A tyrosine on a helix of the THUMP domain of Salmonella heidelberg tRNA sulfurtransferase sits at the centre of this binding site, offering its ring to an antibody Fv. All structures and effects on binding here are computed, from a model's assessment of the interface, and none is measured.

Target sequence: LAIRDALTRIPGIHHILEVEDVPFTDMHDIFEKALAQYREQLEGKTFCVRVKRRGKHEFSSIEVERYVGGGLNQHIESARVKLTNPDVTVHLEVEDDRLLLIKGR

Starting Fv: VH: QVQLVQSGAEVKKPGSSVKVSCKASGYSFETRFFHWVRQAPGQGLEWMGEILPIFGMTDYNQRFKGRVTITADESTSTAYMELSSLRSEDTAVYYCARNRSDNSYAMEIWGQGTLVTVSS VL: DIVMTQTPLSLSVTPGQPASISCRSSQSVQDFNGDNYLHWYLQKPGQSPQLLIYEASDRASGVPDRFSGSGSGTDFTLKISRVEAEDVGVYYCMQVLQRPLTFGQGTKLEIK

Predicted starting complex, target first:
């Protein structure tokens, strides 16, 4: 699986935001892509999942957050879900049939 | 077409446990959220907890203080709710419900309900 | 816990007349995307609850267009433009933004 990096400059921000734009089919596919992207970053960390959604979908943001959070928690044995002040926030943006994976946040 | 069929009514003594089953027919059991909601006679609806079977992920209403255990058996497409240390105030109809597949974390499909009566 | 408060708790309506039910939450049930995680259910006598309105304003499949929902944040309304005999039952609002998921107390609708 090749990960495509996107380099984005945002005026007024003192860092470079990297994103990866991929297609998805359903919530489970979103989880699998998030797992592939975040597995190493989440090892030994606490985390939560935050979903920003644009367009019409067959799921709510909360459903995706719980589905992906639960899946990451199960598949990354050393990671733990923490809703307040986690070590890592997994940011997902879902726009139509595209998933944006935000790196380095 | 998805249906939720629950186990039959039960009469229990205080201090015992009850386990109610909820068999889902149709597709996609393991990737859907299932809920348990109860309703005491003449009262409103009360959420007890949920499960997402594929990850074994549960969440419980803390007012039940660990007396509720929700499980799922993927091989039979059946969710279970067990309530322990029964009290007379646990007399209620217990419903299982499943989220919509297409928007909103809304409980769209409901079982027929299971009456549990707790009496001496 | 987010407390959901319905008014009125009981409503008696002449057939053909409108009805309106209010639901207020102790905290906003709107997420950062602007979605309102507020649903309405009807429980007809002797039946399981059935979904009427989801996300404050969207009608569930098969629900007649005389049912409408509105509101945002903490203040929500269910309206029935012309009450029919089949609308008898108890109406519940429910929030799903935050666990535990919580229902309003219910509003009993009766026909005069």
């Amino acid at each position: 699986l090749a990960i495509r990096d996107a380099l984005t400059r945002i005026p007024g921000i003192h860092h470079i935001l990297e994103v990866e734009d991929v297609p998805f089919t359903d919530m489970h596919d979103i989880f699998e892509k998030a797992l592939a992207q975040y597995r190493e970053q989440l090892e030994g960390k606490t985390f939560c999942v935050r979903v920003k959604r644009r367009g019409k979908h067959e799921f709510s943001s909360i459903e995706v957050e719980r589905y992906v959070g639960g899946g990451l928690n199960q598949h990354i044995e050393s990671a733990r879900v923490k809703l307040t002040n986690p070590d890592v926030t997994v940011h997902l943006e879902v726009e139509d049939d595209r998933l944006l994976l935000i790196k380095g946040r | 077409q998805v249906q939720l069929v629950q186990s039959g009514a039960e009469v229990k003594k205080p201090g015992s446990s009850v386990k109610v089953s909820c068999k889902a027919s149709g597709y996609s059991f393991e990737t859907r959220f299932f809920h348990w909601v109860r309703q005491a006679p003449g009262q409103g609806l009360e959420w007890m907890g949920e499960i997402l079977p594929i990850f074994g992920m549960t969440d419980y209403n803390q007012r039940f203080k660990g007396r509720v255990t929700i499980t799922a058996d993927e091989s039979t497409s059946t969710a279970y709710m067990e309530l322990s240390s029964l009290r007379s105030e646990d007399t209620a109809v217990y419903y299982c419900a499943r989220n919509r597949s297409d928007n909103s974390y809304a409980m769209e499909i409901w079982g027929q309900g299971t009456l549990v009566t707790v009496s001496s | 816990d987010i407390v959901m408060t319905q008014t009125p708790l009981s409503l008696s309506v002449t057939p053909g007349q409108p009805a309106s039910i209010s639901c207020r939450s102790s905290q906003s049930v709107q997420d950062f995307n602007g979605d309102n995680y507020l649903h309405w259910y009807l429980q007809k006598p002797g039946q399981s609850p059935q979904l009427l309105i989801y996300e404050a304003s969207d009608r569930a499949s098969g629900v007649p267009d005389r049912f409408s929902g509105s509101g945002s944040g903490t203040d929500f309304t269910l309206k029935i433009s012309r009450v029919e005999a089949e609308d008898v039952g108890v109406y519940y609002c429910m929030q799903v933004l935050q666990r535990p998921l919580t229902f309003g107390q219910g509003t009993k609708l009766e026909i005069k």

Numbering is sequential along each chain, with no antibody scheme applied. That tyrosine is target Tyr67, initially covered by heavy-chain Thr31, Leu52 and Phe55. Next to it, target Arg66 forms a salt bridge with heavy-chain Glu50, while light-chain CDR-L1 meets the target strand from Val51 to Arg53.

## Candidate 1

Heavy-chain Ile54→Leu comes with light-chain Asn33→Leu and Val96→Tyr. The isoleucine grazes target His28, Tyr67 and Gln74, and the valine grazes target Ile62. The asparagine hydrogen-bonds to target Ser61 and the Val51 backbone.

This candidate is expected to be a far weaker binder, and it cannot be placed reliably on the target. Leucine cannot make the asparagine's side-chain hydrogen bonds, which is a plausible cause, although any of the substitutions could contribute.

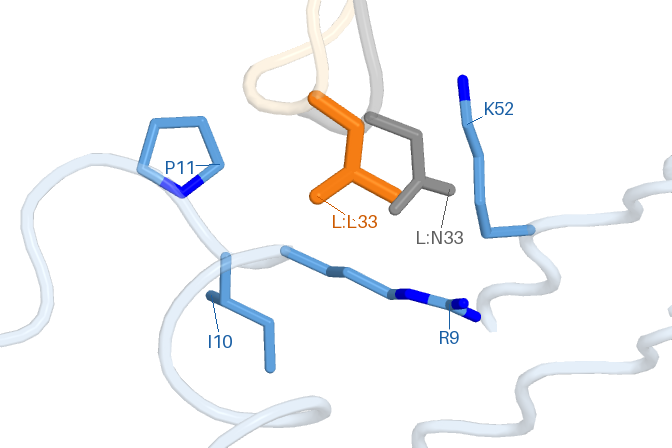
Light-chain Asn33→Leu, with the old binder overlaid on the new pose, showing the old side chain in gray, the new in orange, and target Arg9, Ile10, Pro11 and Lys52 in blue. These views use one predicted model apiece and draw its polar contacts as dashes; a bond that most other predictions lack is treated as absent in the text.

## Candidate 2

Heavy-chain Ser28→Gly and Thr31→Arg both lie in CDR-H1. The serine has no lasting target contact, and the threonine rests on target Tyr67.

The modelled interface improves slightly, making this the best design so far. Heavy-chain Arg31 lies against target His28 and heavy-chain Phe33 picks up target Tyr67, though heavy-chain Tyr105 loses target Ile62. Arginine's longer reach may help, but the glycine, which makes no contact, could also alter the loop.

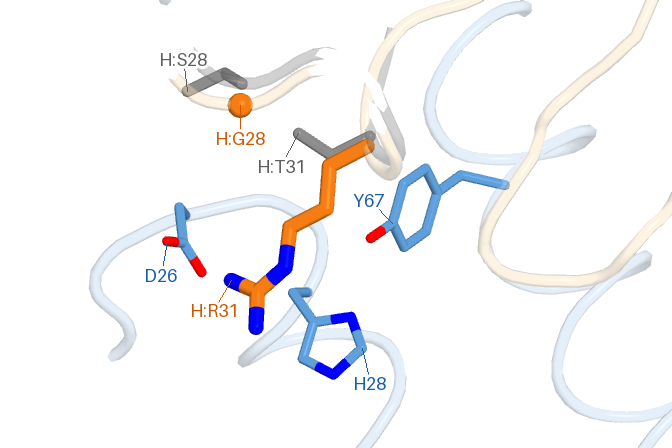
Heavy-chain Thr31→Arg and Ser28→Gly with target Asp26, His28 and Tyr67.

## Candidate 3

The heavy chain takes Ile54→Gln, Phe55→Tyr and Tyr105→Asn. The isoleucine makes only glancing contacts, and the tyrosine being replaced leans on target Glu63. The phenylalanine, in CDR-H2, nestles among target Phe31, Tyr67, Gly70, Gly71, Gln74 and His75.

Together they are predicted to be severely damaging, leaving no dependable pose. Glycines let a ring lie close to a helix, so an added hydroxyl may be hard to accommodate there. That effect cannot be separated from the other changes.

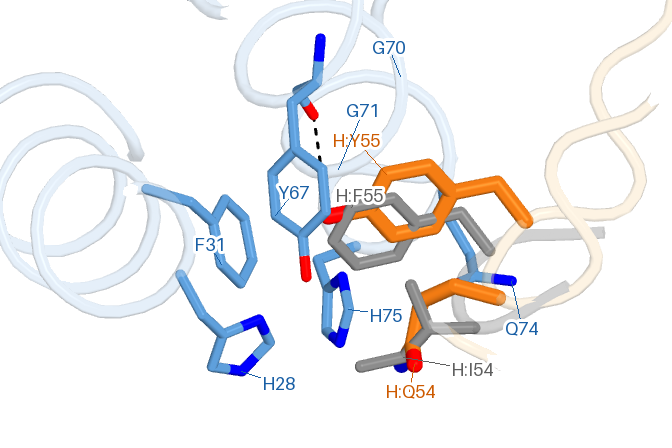
Heavy-chain Phe55→Tyr and Ile54→Gln with target His28, Phe31, Tyr67, Gly70, Gly71, Gln74 and His75.

## Candidate 4

Heavy-chain Leu52→Gly removes a CDR-H2 side chain that sits against target Tyr67.

This alone is predicted to destabilize the complex greatly, and the binding mode becomes uncertain. The leucine probably supplies important hydrophobic cover for the ring, and glycine may also loosen the loop carrying heavy-chain Phe55.

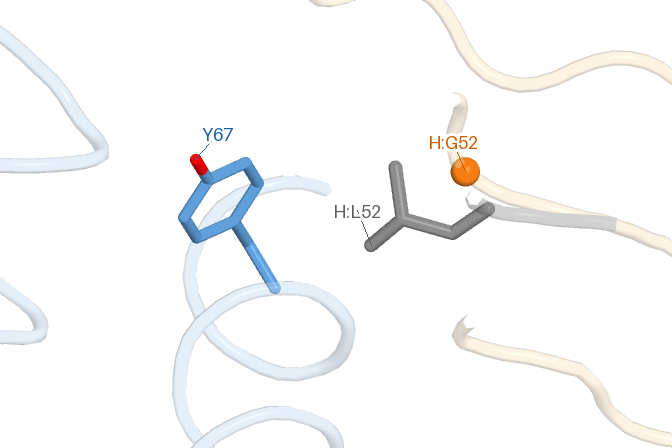
Heavy-chain Leu52→Gly beside target Tyr67.

## Candidate 5

Heavy-chain CDR-H3 receives Asp102→Ile, Tyr105→Pro and Glu108→Ser. The aspartate touches target Glu58, the tyrosine touches target Glu63, and the glutamate has no regular partner on the target.

The result is expected to be a stronger binder, and all three are carried forward. The isoleucine reaches target Asp26, Met27, His28 and Tyr67, the proline meets target Glu58, and the serine stays out of contact. Heavy-chain Asn103 trades a backbone hydrogen bond with target Glu58 for bonds to the backbone of target Thr25 and Met27. The loop appears to settle differently, perhaps because proline restricts its backbone, but this comparison credits only the set.

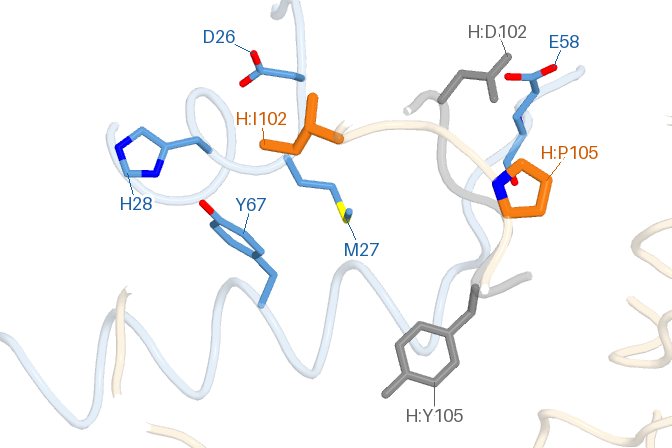
Heavy-chain Asp102→Ile and Tyr105→Pro, old binder overlaid on the new pose, with target Asp26, Met27, His28, Glu58 and Tyr67.

## Candidate 6

Heavy-chain Asn103→Val joins light-chain Asp31→His and Asp58→Glu. The asparagine bonds to the target backbone at Thr25, Met27 and Phe59. Light-chain Asp31 brushes target Ser61, and light-chain Asp58 pairs with target Lys56.

The set is predicted to be tolerated without benefit and is not kept. The valine contacts target Lys56 and His57, and the histidine touches target Ile62 and hydrogen-bonds to target Glu65. The new glutamate loses the salt bridge, so gains and losses may cancel.

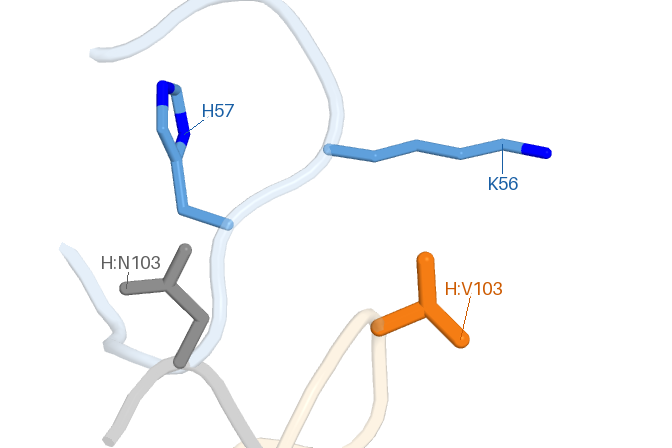
Heavy-chain Asn103→Val, old binder overlaid on the new pose, with target Lys56 and His57.

## Candidate 7

Heavy-chain Ser104→Phe enlarges a CDR-H3 residue that only skims target Glu58 and Glu63.

The modelled interface deteriorates. The ring merely brushes target Glu58. Despite some new backbone hydrogen bonds, heavy-chain Arg31 and Phe33 lose target Tyr67, and heavy-chain Asp59 loses its salt bridge to target Arg66. The added bulk seems to disturb the fit without finding a pocket.

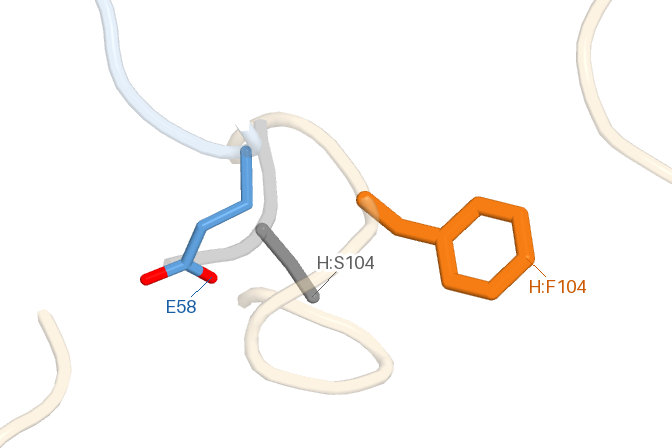
Heavy-chain Ser104→Phe with target Glu58.

## Candidate 8

Heavy-chain Arg31→Leu is paired with light-chain Val96→Trp. The arginine lies along target His28 and Tyr67, while the valine, in CDR-L3, just reaches target Ile62.

A much weaker binder is expected, with no trustworthy pose. Leucine may lack the arginine's reach and charge, or tryptophan may crowd CDR-L3. Candidate 1 also had an aromatic at light-chain position 96, but neither case isolates it.

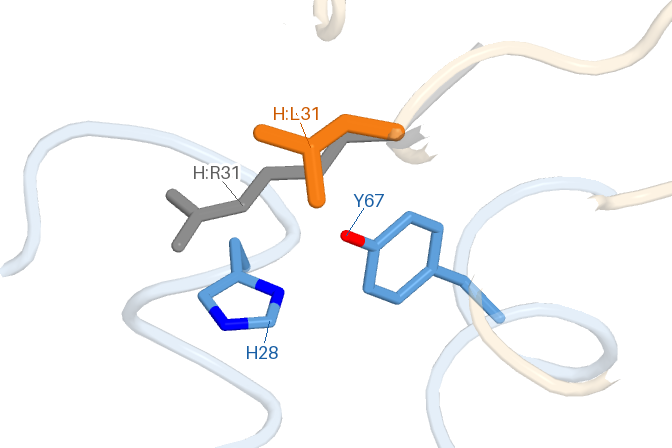
Heavy-chain Arg31→Leu with target His28 and Tyr67.

## Candidate 9

Heavy-chain Ser104→Phe now accompanies light-chain Phe32→Ser. The original serine lightly touches target Glu58 and Glu63, and the original phenylalanine lightly touches target Val51.

The pair is predicted to destabilize the complex. Heavy-chain Phe104 gains no firm contact, and light-chain Ser32 has no steady one. Light-chain Asn33 adds hydrogen bonds, but heavy-chain Arg31 and Phe33 again leave target Tyr67, suggesting the same disturbance as in candidate 7.

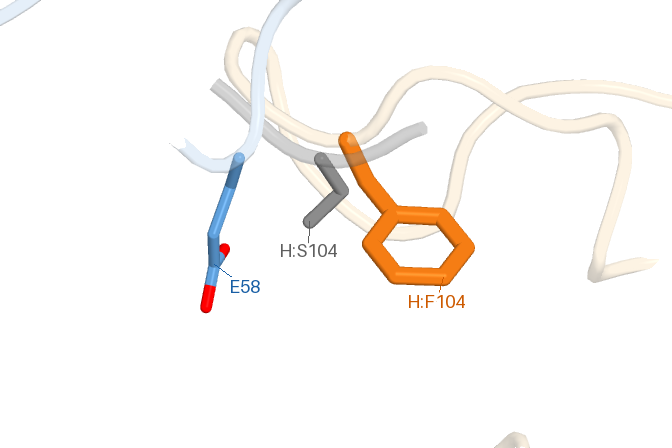
Heavy-chain Ser104→Phe shown near target Glu58.

## Candidate 10

Heavy-chain Ile102→Asp restores the starting residue, replacing a side chain that contacts target Asp26, Met27, His28 and Tyr67.

The reversal is predicted to be advantageous and becomes the best design so far. The aspartate itself holds no steady contact. However, heavy-chain Arg31 and Arg32 now form salt bridges with target Asp26 and Glu58 respectively, and heavy-chain Phe33 regains target Glu63 while losing target Tyr67. The isoleucine may have held the loops in an arrangement that prevented those charge pairs. It also follows that the benefit of heavy-chain Pro105 and Ser108, taken together, does not require it.

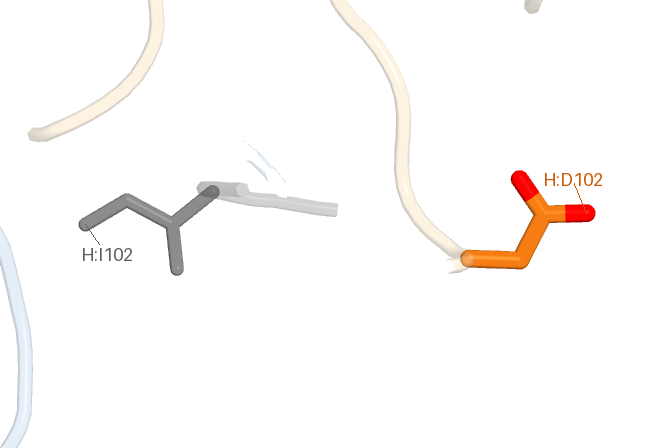
Heavy-chain Ile102→Asp, old binder overlaid on the new pose, with no target residue near enough to draw.

## Candidate 11

Heavy-chain Ser104→Phe is combined with light-chain Val96→Thr and Leu97→Phe. The serine skims target His57 and Glu58, and both light-chain residues skim target Ile62.

Binding is expected to weaken. Light-chain Phe97 settles against target Ile62, which the threonine still only grazes. Heavy-chain Phe104 finds no partner, heavy-chain Asn99 loses its hydrogen bond to target Glu63, and heavy-chain Phe33 leaves target Arg66. Given candidate 7, the heavy-chain substitution is the likeliest cause.

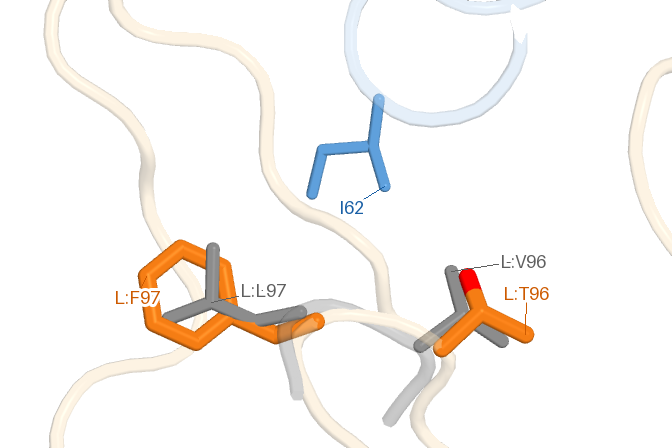
Light-chain Leu97→Phe and Val96→Thr with target Ile62.

## Candidate 12

Heavy-chain Arg100→Val removes a positive charge in CDR-H3 that has only marginal contact with target Glu58.

The modelled interface is about as good as before, and the arginine stays. Valine rests against target Glu58, but heavy-chain Arg32 loses its salt bridge there, while light-chain Tyr54 gains a hydrogen bond to target Lys56. This looks like an even exchange.

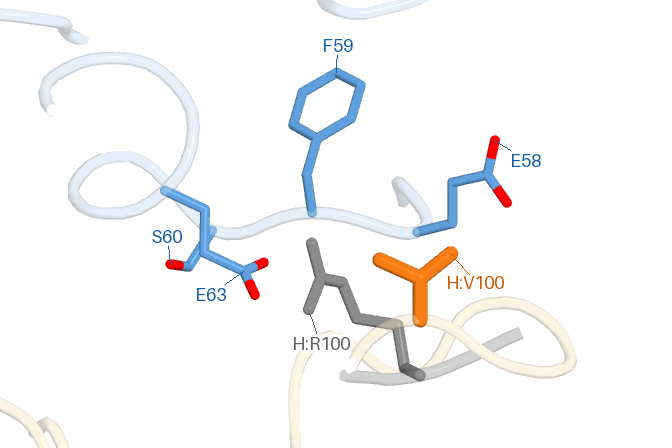
Heavy-chain Arg100→Val with target Glu58, Phe59, Ser60 and Glu63.

## Candidate 13

The substitutions are heavy-chain Asp102→Ile and Ala106→Tyr, plus light-chain Leu97→Phe. Neither heavy-chain residue steadily touches the target, and the leucine brushes target Ile62.

The combination is predicted to be damaging. The tyrosine engages target Glu63 and the isoleucine recovers its earlier contacts, while the phenylalanine adds little. The salt bridges from heavy-chain Arg31 and Arg32 disappear, which may outweigh the added packing.

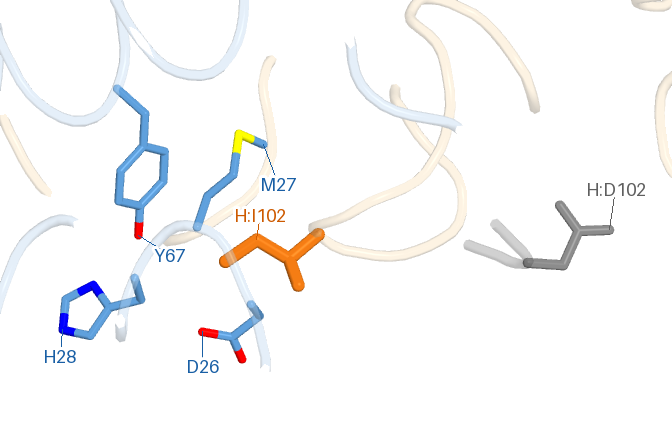
Heavy-chain Asp102→Ile, old binder overlaid on the new pose, with target Asp26, Met27, His28 and Tyr67.

## Candidate 14

The heavy chain receives Glu30→Ser, Asp102→Ile and Ser104→Phe. Of the old residues, only the serine reaches the target, lightly, at His57 and Glu58.

Here the modelled interface deteriorates sharply. The isoleucine contacts target Asp26 and Tyr67, the phenylalanine packs and makes a backbone hydrogen bond with target Glu58, and the new serine remains free. The CDR-H1 salt bridges are lost again. Hydrophobic groups are probably poor replacements for arginines beside these target carboxylates, though each substitution's share is unknown.

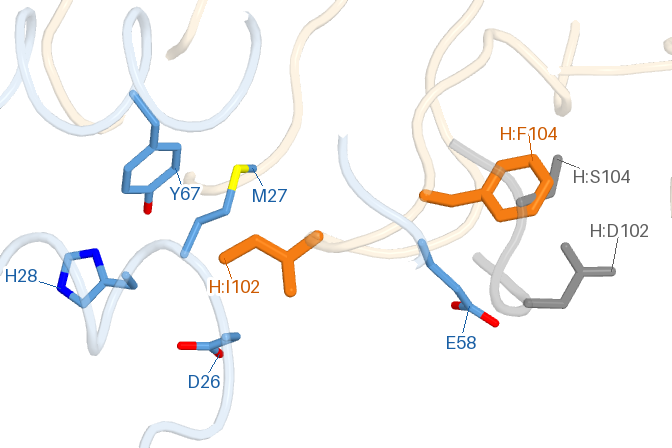
Heavy-chain Asp102→Ile and Ser104→Phe, old binder overlaid on the new pose, with target Asp26, Met27, His28, Glu58 and Tyr67.

## Candidate 15

Heavy-chain Arg100→Asp comes with light-chain Ala60→Phe and Leu97→Phe. The arginine grazes target Glu58, the leucine grazes target Ile62, and the alanine has no stable contact.

Predicted binding is essentially unchanged, so none is adopted. The aspartate still only grazes target Glu58, light-chain Phe97 leans on target Ile62, and light-chain Phe60 stays unengaged. With candidate 12, this suggests that charge at heavy-chain position 100 matters little.

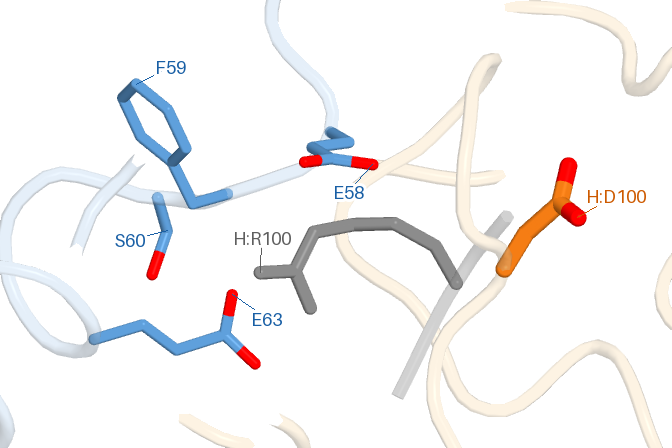
Heavy-chain Arg100→Asp with target Glu58, Phe59, Ser60 and Glu63.

## Candidate 16

Heavy-chain Asp102→Ile and light-chain Gln30→Val both replace residues without persistent target contacts.

The pair is predicted to be tolerated, with no gain, and is not retained. The valine makes no contact, and the isoleucine returns to target Asp26, Met27, His28 and Tyr67 as the CDR-H1 salt bridges break. The contacts do not explain why this trade is neutral here when candidate 10 favored aspartate.

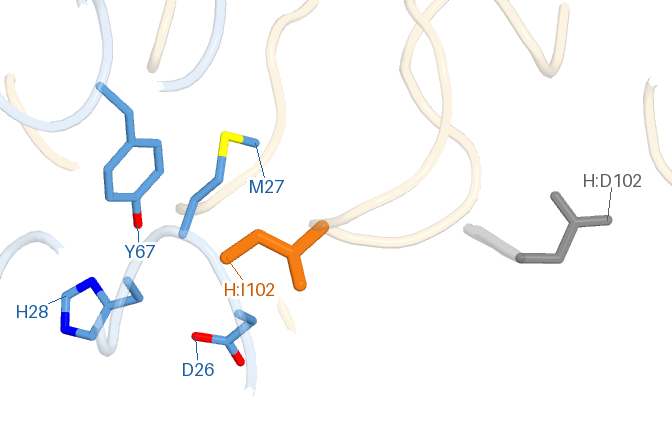
Heavy-chain Asp102→Ile near target Asp26, Met27, His28 and Tyr67, with the old binder overlaid on the new pose.

## What the predictions favor

Candidate 10 is the best overall: VH: QVQLVQSGAEVKKPGSSVKVSCKASGYGFERRFFHWVRQAPGQGLEWMGEILPIFGMTDYNQRFKGRVTITADESTSTAYMELSSLRSEDTAVYYCARNRSDNSPAMSIWGQGTLVTVSS VL: DIVMTQTPLSLSVTPGQPASISCRSSQSVQDFNGDNYLHWYLQKPGQSPQLLIYEASDRASGVPDRFSGSGSGTDFTLKISRVEAEDVGVYYCMQVLQRPLTFGQGTKLEIK

It carries heavy-chain Ser28→Gly, Thr31→Arg, Tyr105→Pro and Glu108→Ser. Its interface is modelled with confidence, and it is expected to be a far stronger binder than the starting Fv.

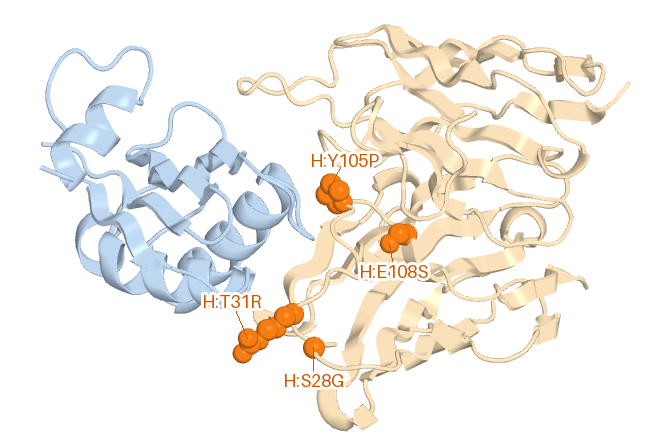
The whole final complex, with the target pale blue, the binder pale orange and side chains that differ from the start as orange spheres.

The predictions favor hydrophobic cover for target Tyr67 from heavy-chain Leu52, Ile54 and Phe55, with the phenylalanine lying over target Gly70 and Gly71. Of these, only the leucine is tested alone. Around that core they favor complementary charges: heavy-chain Arg31 and Arg32 for target Asp26 and Glu58, heavy-chain Glu50 and Asp59 for target Arg66, and light-chain Glu55 for target Arg53.

The preferred heavy-chain CDR-H3 has a small Ser104, with Pro105 against target Phe59 and Ser60, while heavy-chain position 100 accepts varied chemistry. Light-chain Asn33 supplies a hydrogen bond to the target Val51 backbone, and light-chain Tyr37 covers target Ser60 and Ile62.

The predictions argue against glycine at heavy-chain position 52, phenylalanine at heavy-chain position 104 and, less certainly, aromatics at light-chain position 96. Extra hydrophobic contact from heavy-chain position 102 brings no predicted advantage when it comes at the expense of the salt bridges to target Asp26 and Glu58.